Antibody Fv variants against a Mth938 domain-containing protein

Target, a Mth938 domain-containing protein from Anatidae: MSSPEIASLSWGQMKVKGCSTTYKDCKVWPGGSRTWDWRETGTNHSPGVQPADLEEVVKKGVQTVVIGRGMSEALQVPSSTVDYLKKNGIEVVVLQTEKAVEEYNALAARGVKVGGVFHSTC

Starting Fv: VH: QVQLVQSGAEVKKPGSSVKVSCKSSGGTLTDVTISWVRQAPGQGLDWMGGIDPDYDDTAYAQKFQGRVTISADIFSNTAYMELNSLTSEDTAVYFCARAEITESGEFEVVWGQGTTVTVSS VL: QSALTQPPAVSGTPGQRVTISCSGSDSNIELYGVNWYQQFPGTAPKLLIYSNEDRPSVVPDRFSGSKSGTSASLAISGLQSEDEAEYYCAAMDKSSNAWVFGGGTQLTVL

The two are predicted to dock like this:
Amino acid sequence: MSSPEIASLSWGQMKVKGCSTTYKDCKVWPGGSRTWDWRETGTNHSPGVQPADLEEVVKKGVQTVVIGRGMSEALQVPSSTVDYLKKNGIEVVVLQTEKAVEEYNALAARGVKVGGVFHSTC
Amino acid sequence: QVQLVQSGAEVKKPGSSVKVSCKSSGGTLTDVTISWVRQAPGQGLDWMGGIDPDYDDTAYAQKFQGRVTISADIFSNTAYMELNSLTSEDTAVYFCARAEITESGEFEVVWGQGTTVTVSS
Amino acid sequence: QSALTQPPAVSGTPGQRVTISCSGSDSNIELYGVNWYQQFPGTAPKLLIYSNEDRPSVVPDRFSGSKSGTSASLAISGLQSEDEAEYYCAAMDKSSNAWVFGGGTQLTVL
């Protein structure tokens, strides 16, 4: 299954191609996407993204994970989360969300099994 | 069914501040964003900033940075915009807007009725 | 002066199709989704189109949006007298780190 293109980004709104749902925060993986609900894991901007936020994406068998840390980079990505991904043999890209979407789409277009989590507000 | 009710019109002197409230009914301030947009008489729309109340995340247009403070109180379902150091150029109608991703995944926006702020000496 | 340029006015007759253009740049429309708003005199704006081409279910399907490169367009088919209003495009702008609105287009239905 291929990684879906992220079709649109704005502050507080994202669209994944082929998906009728709009997201504020989203998870994407080869063949799917869904809302990234921070209440499921207890994530906040600090200390930031947790390994638990990425487990679902990792289980889909991705080669690379892209993390969009917000339009103003307010979302922290601690080393423990990066290390979790590396221990699973996964390449990690952490960027401001606009640049993260660009990199994710470039990887997806090249046929990389790329997944990601994206924060579209600050 | 969601409605936003804003505080009433205000007349202010130059150099003072104004704080406009925006109360949500029929829906909460969770899983939404609130934006503040103003419109001077006979002019277009001017985005001032917004807030994601779940995370207390604010964004401000560069034009207003340092003069505007946007906040929200989830418990009272009310968002606020405070604008400082008013001049006559701040005379406008100030709108709040609530954006929600519905259960069906649709993007919905509901607007307040607007609050007229007049700045004159 | 807005970073997004719209014609100040367009007109059409009932039943016709009209388009309203919105010209931006590689710092806004090229990078970000475009929204369109309708505003009647003395009222708040109303969302018509979001994310370039998506339409809220309450908005009639005769309203459609599109985007190509640094430009966006709102099309209104089957024009009705009730469509006479001001129309605004909006997008995030990278340089101002904010939503920016176009200057607005007054649609007159003759």

Binder residues carry H: or L: for the heavy or light chain and are numbered sequentially along each; target residues have no prefix. The site spans a strand and turn from L9 to K15, the loop around T22 and K24, helical R39 and E98, and the tail from H119 to C122. All structures and outcomes here are computed, and none is measured.

Mutant 1. H:G50Y/H:F107T/L:G33D. H:G50 grazes W11, H:F107 rests on Q13 and T22, and L:G33 hydrogen-bonds through its backbone to L9 and S10. Together the edits are predicted to impair binding severely. No reliable pose emerges, so the cause is unclear, though crowding at either glycine or loss of the aromatic ring could contribute.

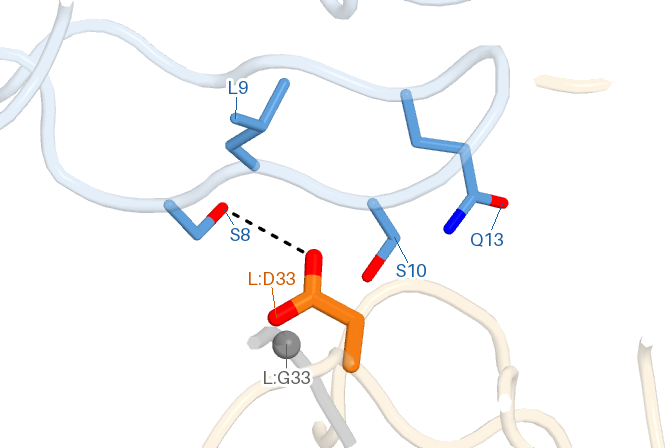
L:G33D beside S8, L9, S10 and Q13, with the old side chain gray, the new one orange and target residues blue. The close-ups each come from a single predicted structure, whose polar contacts are dashed; some don't hold up in repeat predictions, and the text doesn't count them.

Mutant 2. L:G33S alone changes the CDR-L1 glycine that pairs with the target strand. This is expected to hurt. Serine adds a hydrogen bond to S10, but the backbone pairing with L9 disappears, suggesting that even a small side chain disturbs the close approach.

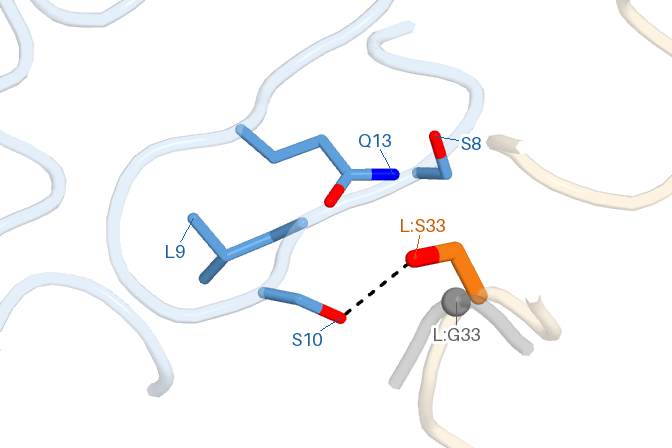
L:G33S beside S8, L9, S10 and Q13.

Mutant 3. H:D54Y replaces a CDR-H2 aspartate that only brushes K24. The modelled interaction gets stronger, making this the best design so far. The tyrosine lies against R39, and H:D57 gains contacts with T121 and the C122 backbone. These gains apparently outweigh H:D52 losing touch with T121 and no longer packing against K24.

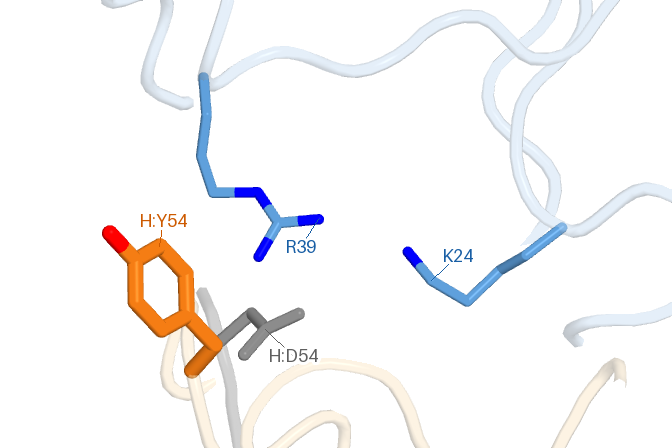
H:D54Y with K24 and R39.

Mutant 4. H:T33V removes the hydroxyl from a CDR-H1 residue lying against W11. The edit is predicted to diminish binding. Valine still meets W11, but H:D57 loses its bond to the C122 backbone, so the hydroxyl may help organize this polar neighborhood.

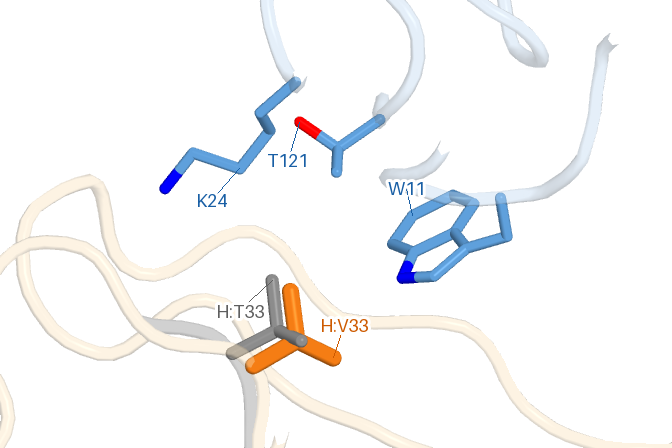
H:T33V among W11, K24 and T121.

Mutant 5. L:Y32K/L:M92Q. The tyrosine contacts and hydrogen-bonds to E98, while the CDR-L3 methionine covers S10 and W11. The modelled interaction becomes much weaker. Lysine forms a salt bridge with E98 and glutamine bonds to the W11 backbone, yet L:G33 no longer pairs with L9. The new polar links probably cannot replace the original fit, though neither edit can be blamed alone.

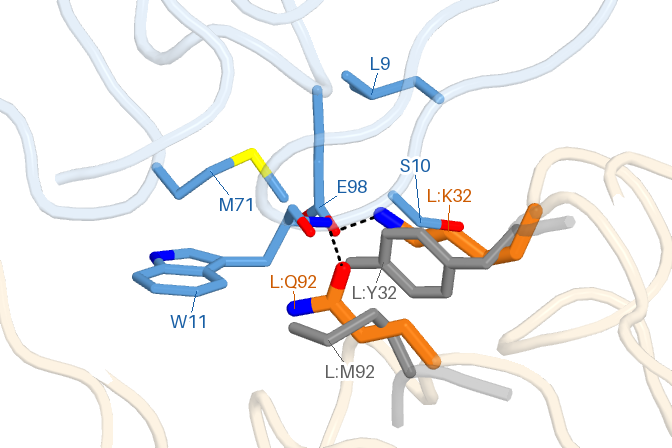
L:Y32K/L:M92Q with L9, S10, W11, M71 and E98.

Mutant 6. H:T58I/L:K94R alters residues in marginal contact with C122 and E98, respectively. The pair is predicted to improve binding, and both edits are carried forward. Isoleucine remains peripheral, whereas arginine reaches E98 to form a salt bridge. That is a plausible source of the gain, but the edits are not tested separately.

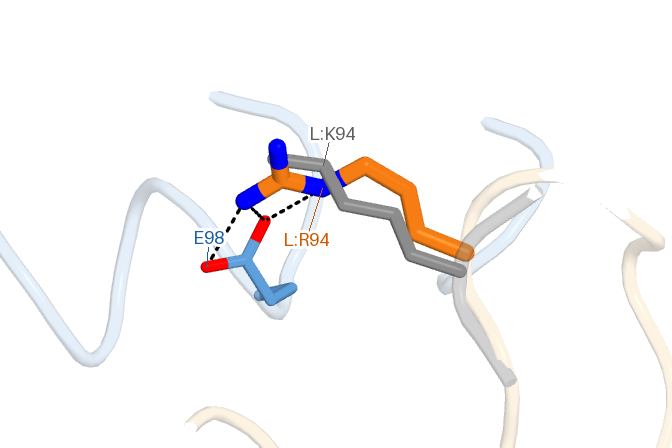
L:K94R with E98.

Mutant 7. L:L31Y/L:Y32Q. The leucine skims L9 and E98; the tyrosine nestles against L9, M71 and E98. This mutant is expected to hurt badly. L:Y31 makes only glancing contact, and L:Q32 hydrogen-bonds to E98 without covering L9 or M71. As in mutant 5, losing the ring is a suspect, although another edit accompanies it.

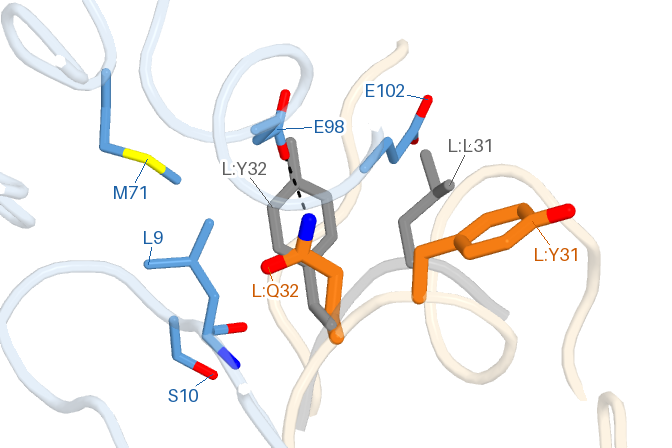
L:L31Y/L:Y32Q near L9, M71, E98 and E102.

Mutant 8. H:D57Y/H:A59I. The aspartate hydrogen-bonds to H45, H119, T121 and the C122 backbone, and the alanine touches W11. Predicted binding is sharply diminished. Isoleucine keeps the W11 contact, but tyrosine gives up those bonds and reaches toward S72. A bulky ring likely fits poorly where a compact carboxylate gathers several donors; the isoleucine's share is unknown.

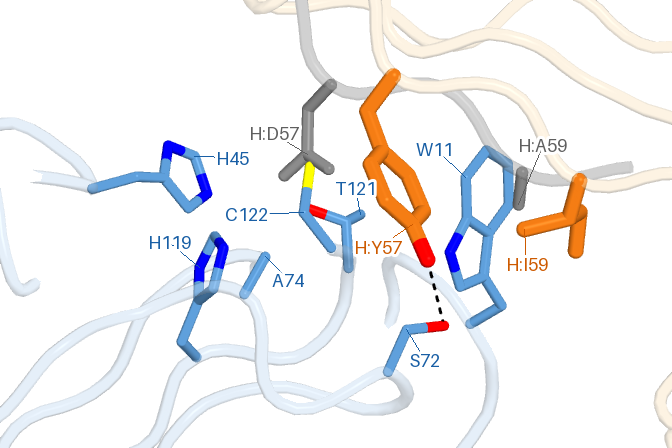
H:D57Y/H:A59I near W11, H45, S72, H119, T121 and C122.

Mutant 9. L:D54Y replaces a CDR-L2 aspartate that forms a salt bridge with K15. Predicted binding is essentially unchanged, and the edit is not kept. The ring lies along the lysine, perhaps making up for the lost charge pair.

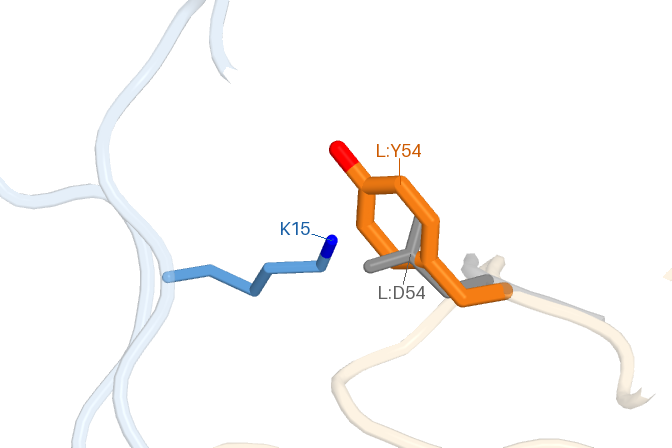
L:D54Y with K15.

Mutant 10. H:Y54R exchanges the tyrosine resting on R39. The modelled interaction stays about level, so tyrosine remains. Arginine also lies against R39 and forms a salt bridge with D37, an attraction that repulsion from R39 may cancel.

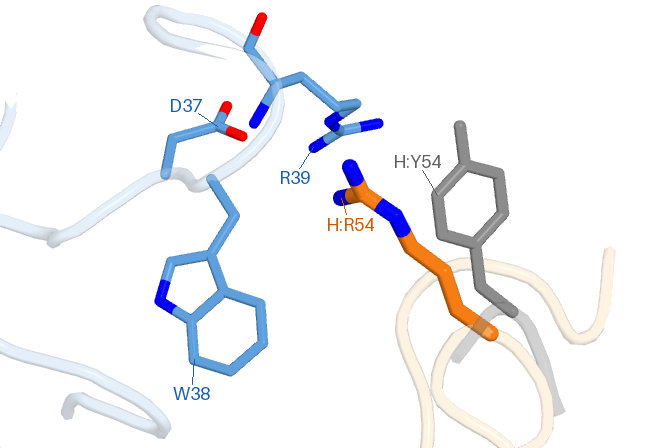
H:Y54R with D37, W38 and R39.

Mutant 11. H:I101L reshapes a CDR-H3 side chain that spans T22, Y23 and K24. The change is expected to hurt. Leucine retains only K24, suggesting that branching close to the backbone suits this loop better.

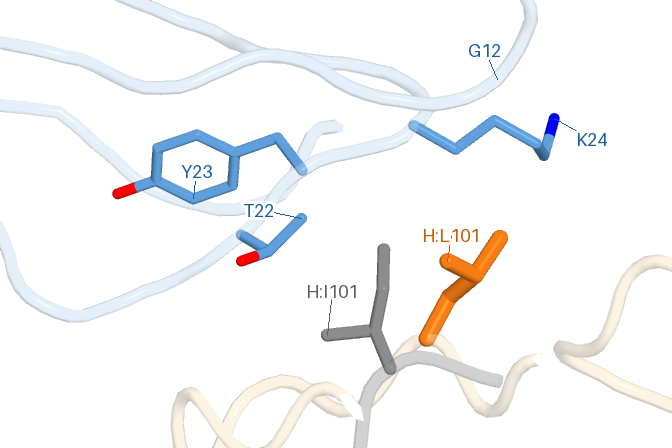
H:I101L beside T22, Y23 and K24.

Mutant 12. H:Y54D/H:I101V/L:W99M changes residues lying against R39, the T22–K24 loop and S10, respectively. The combination is predicted to boost binding and becomes the best design so far. The restored aspartate now forms a salt bridge with K24, valine holds T22, and methionine scarcely reaches S10. Elsewhere, H:D52 settles against T121, H:Y55 meets H119 and L:N97 bonds to S72. Smaller side chains may let the Fv seat better, but no single edit can be credited, especially as tyrosine outperformed aspartate in mutant 3.

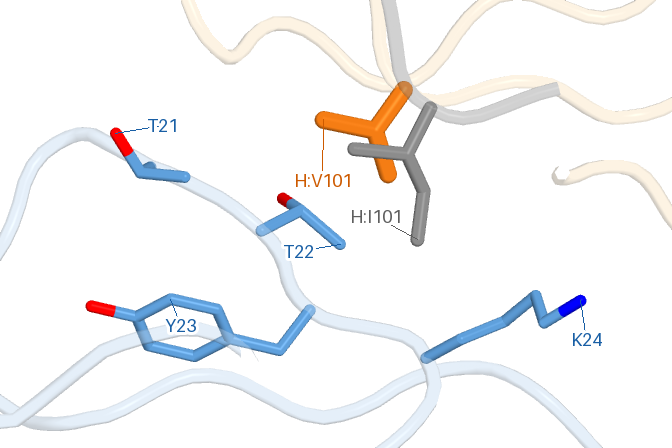
H:I101V beside T21, T22, Y23 and K24.

Mutant 13. H:I58W enlarges a residue at the fringe of C122. The modelled interaction weakens. Tryptophan is just as peripheral, and the contacts offer no explanation.

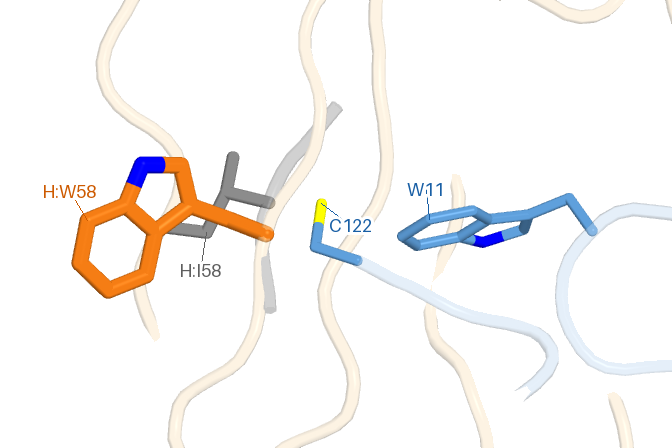
H:I58W near W11 and C122.

Mutant 14. L:Y50T shrinks a framework residue that brushes Q13 and T22. It is expected neither to help nor to hurt appreciably, and is set aside. Threonine gains a hydrogen bond to Q13 as L:N35 loses its own, apparently an even trade.

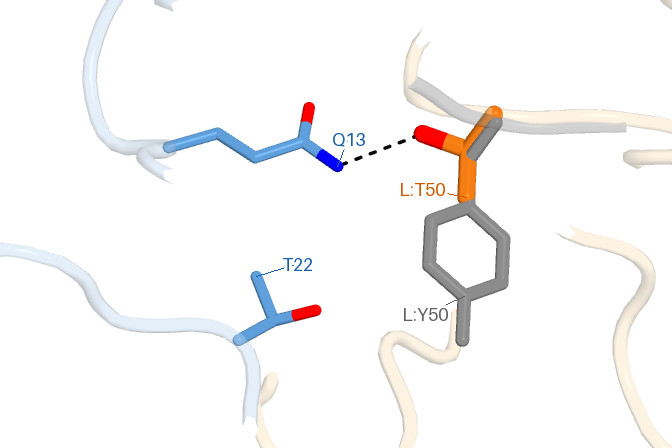
L:Y50T with Q13 and T22.

Mutant 15. H:I51Q/L:M92T/L:N97D. The isoleucine hardly meets W11, the methionine covers S10, W11 and M71, and the asparagine bonds to S72. The set is predicted to impair binding. Glutamine stays marginal, threonine trades packing for a bond to the W11 backbone, and aspartate loses the S72 bond. Either loss could matter, as could L:R94 now lying near the like-charged K99.

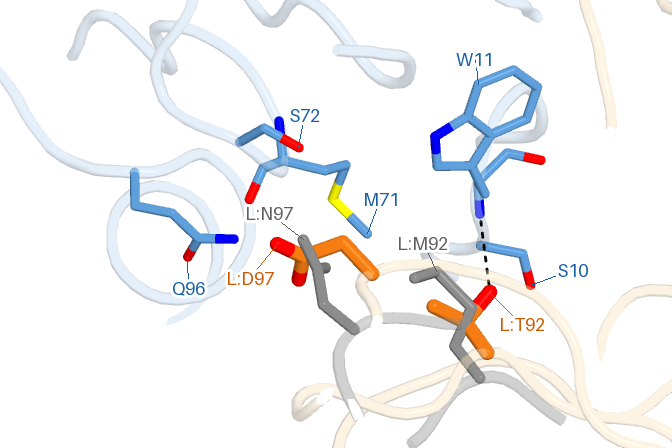
L:M92T/L:N97D with S10, W11, M71 and S72.

Mutant 16. H:D52S replaces an aspartate that forms a salt bridge with K24 and bonds to T121. Predicted binding holds roughly steady, and the edit is not adopted. Serine hydrogen-bonds to K24 and still touches T121, which seems sufficient even though H:D54 also loses its bridge to K24.

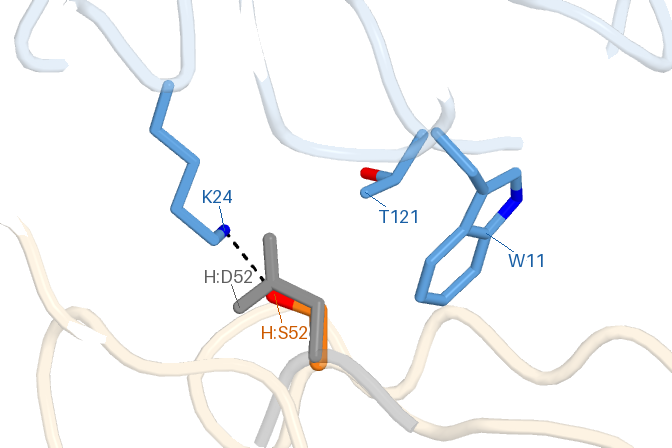
H:D52S with W11, K24 and T121.

The best design overall is mutant 12, which differs from the start by H:T58I/H:I101V/L:K94R/L:W99M. It has a confidently modelled interface and is predicted to bind far better than the starting Fv.

Final Fv: VH: QVQLVQSGAEVKKPGSSVKVSCKSSGGTLTDVTISWVRQAPGQGLDWMGGIDPDYDDIAYAQKFQGRVTISADIFSNTAYMELNSLTSEDTAVYFCARAEVTESGEFEVVWGQGTTVTVSS VL: QSALTQPPAVSGTPGQRVTISCSGSDSNIELYGVNWYQQFPGTAPKLLIYSNEDRPSVVPDRFSGSKSGTSASLAISGLQSEDEAEYYCAAMDRSSNAMVFGGGTQLTVL

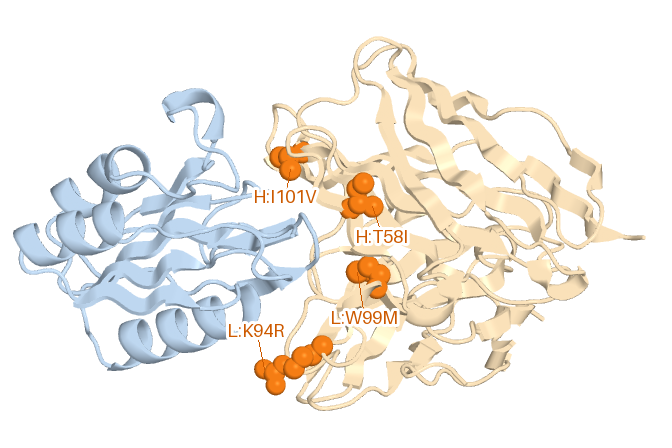
The final complex, with the target pale blue, the binder pale orange and side chains that differ from the start as orange spheres.

The predictions favor a binder that hugs the L9–W11 stretch, with glycine at L:33 for backbone pairing and threonine rather than valine at H:33 beside W11. They also favor a compact hydrogen-bond acceptor at H:57 for H45, H119 and the tail, an aromatic ring at L:32 over L9 and M71, a flexible nonpolar chain at L:92, and arginine at L:94 facing E98. The evidence for these last four comes from combined edits. Against T22, the preferred residue at H:101 appears to be β-branched.

The modelled contacts with K15, K24 and R39 are more forgiving, since L:54, H:52 and H:54 each accept a different kind of side chain. The predictions argue against adding a side chain at L:33, bulk at H:57 or H:58, leucine at H:101, and swapping broad packing at L:32 or L:92 for an isolated polar bond.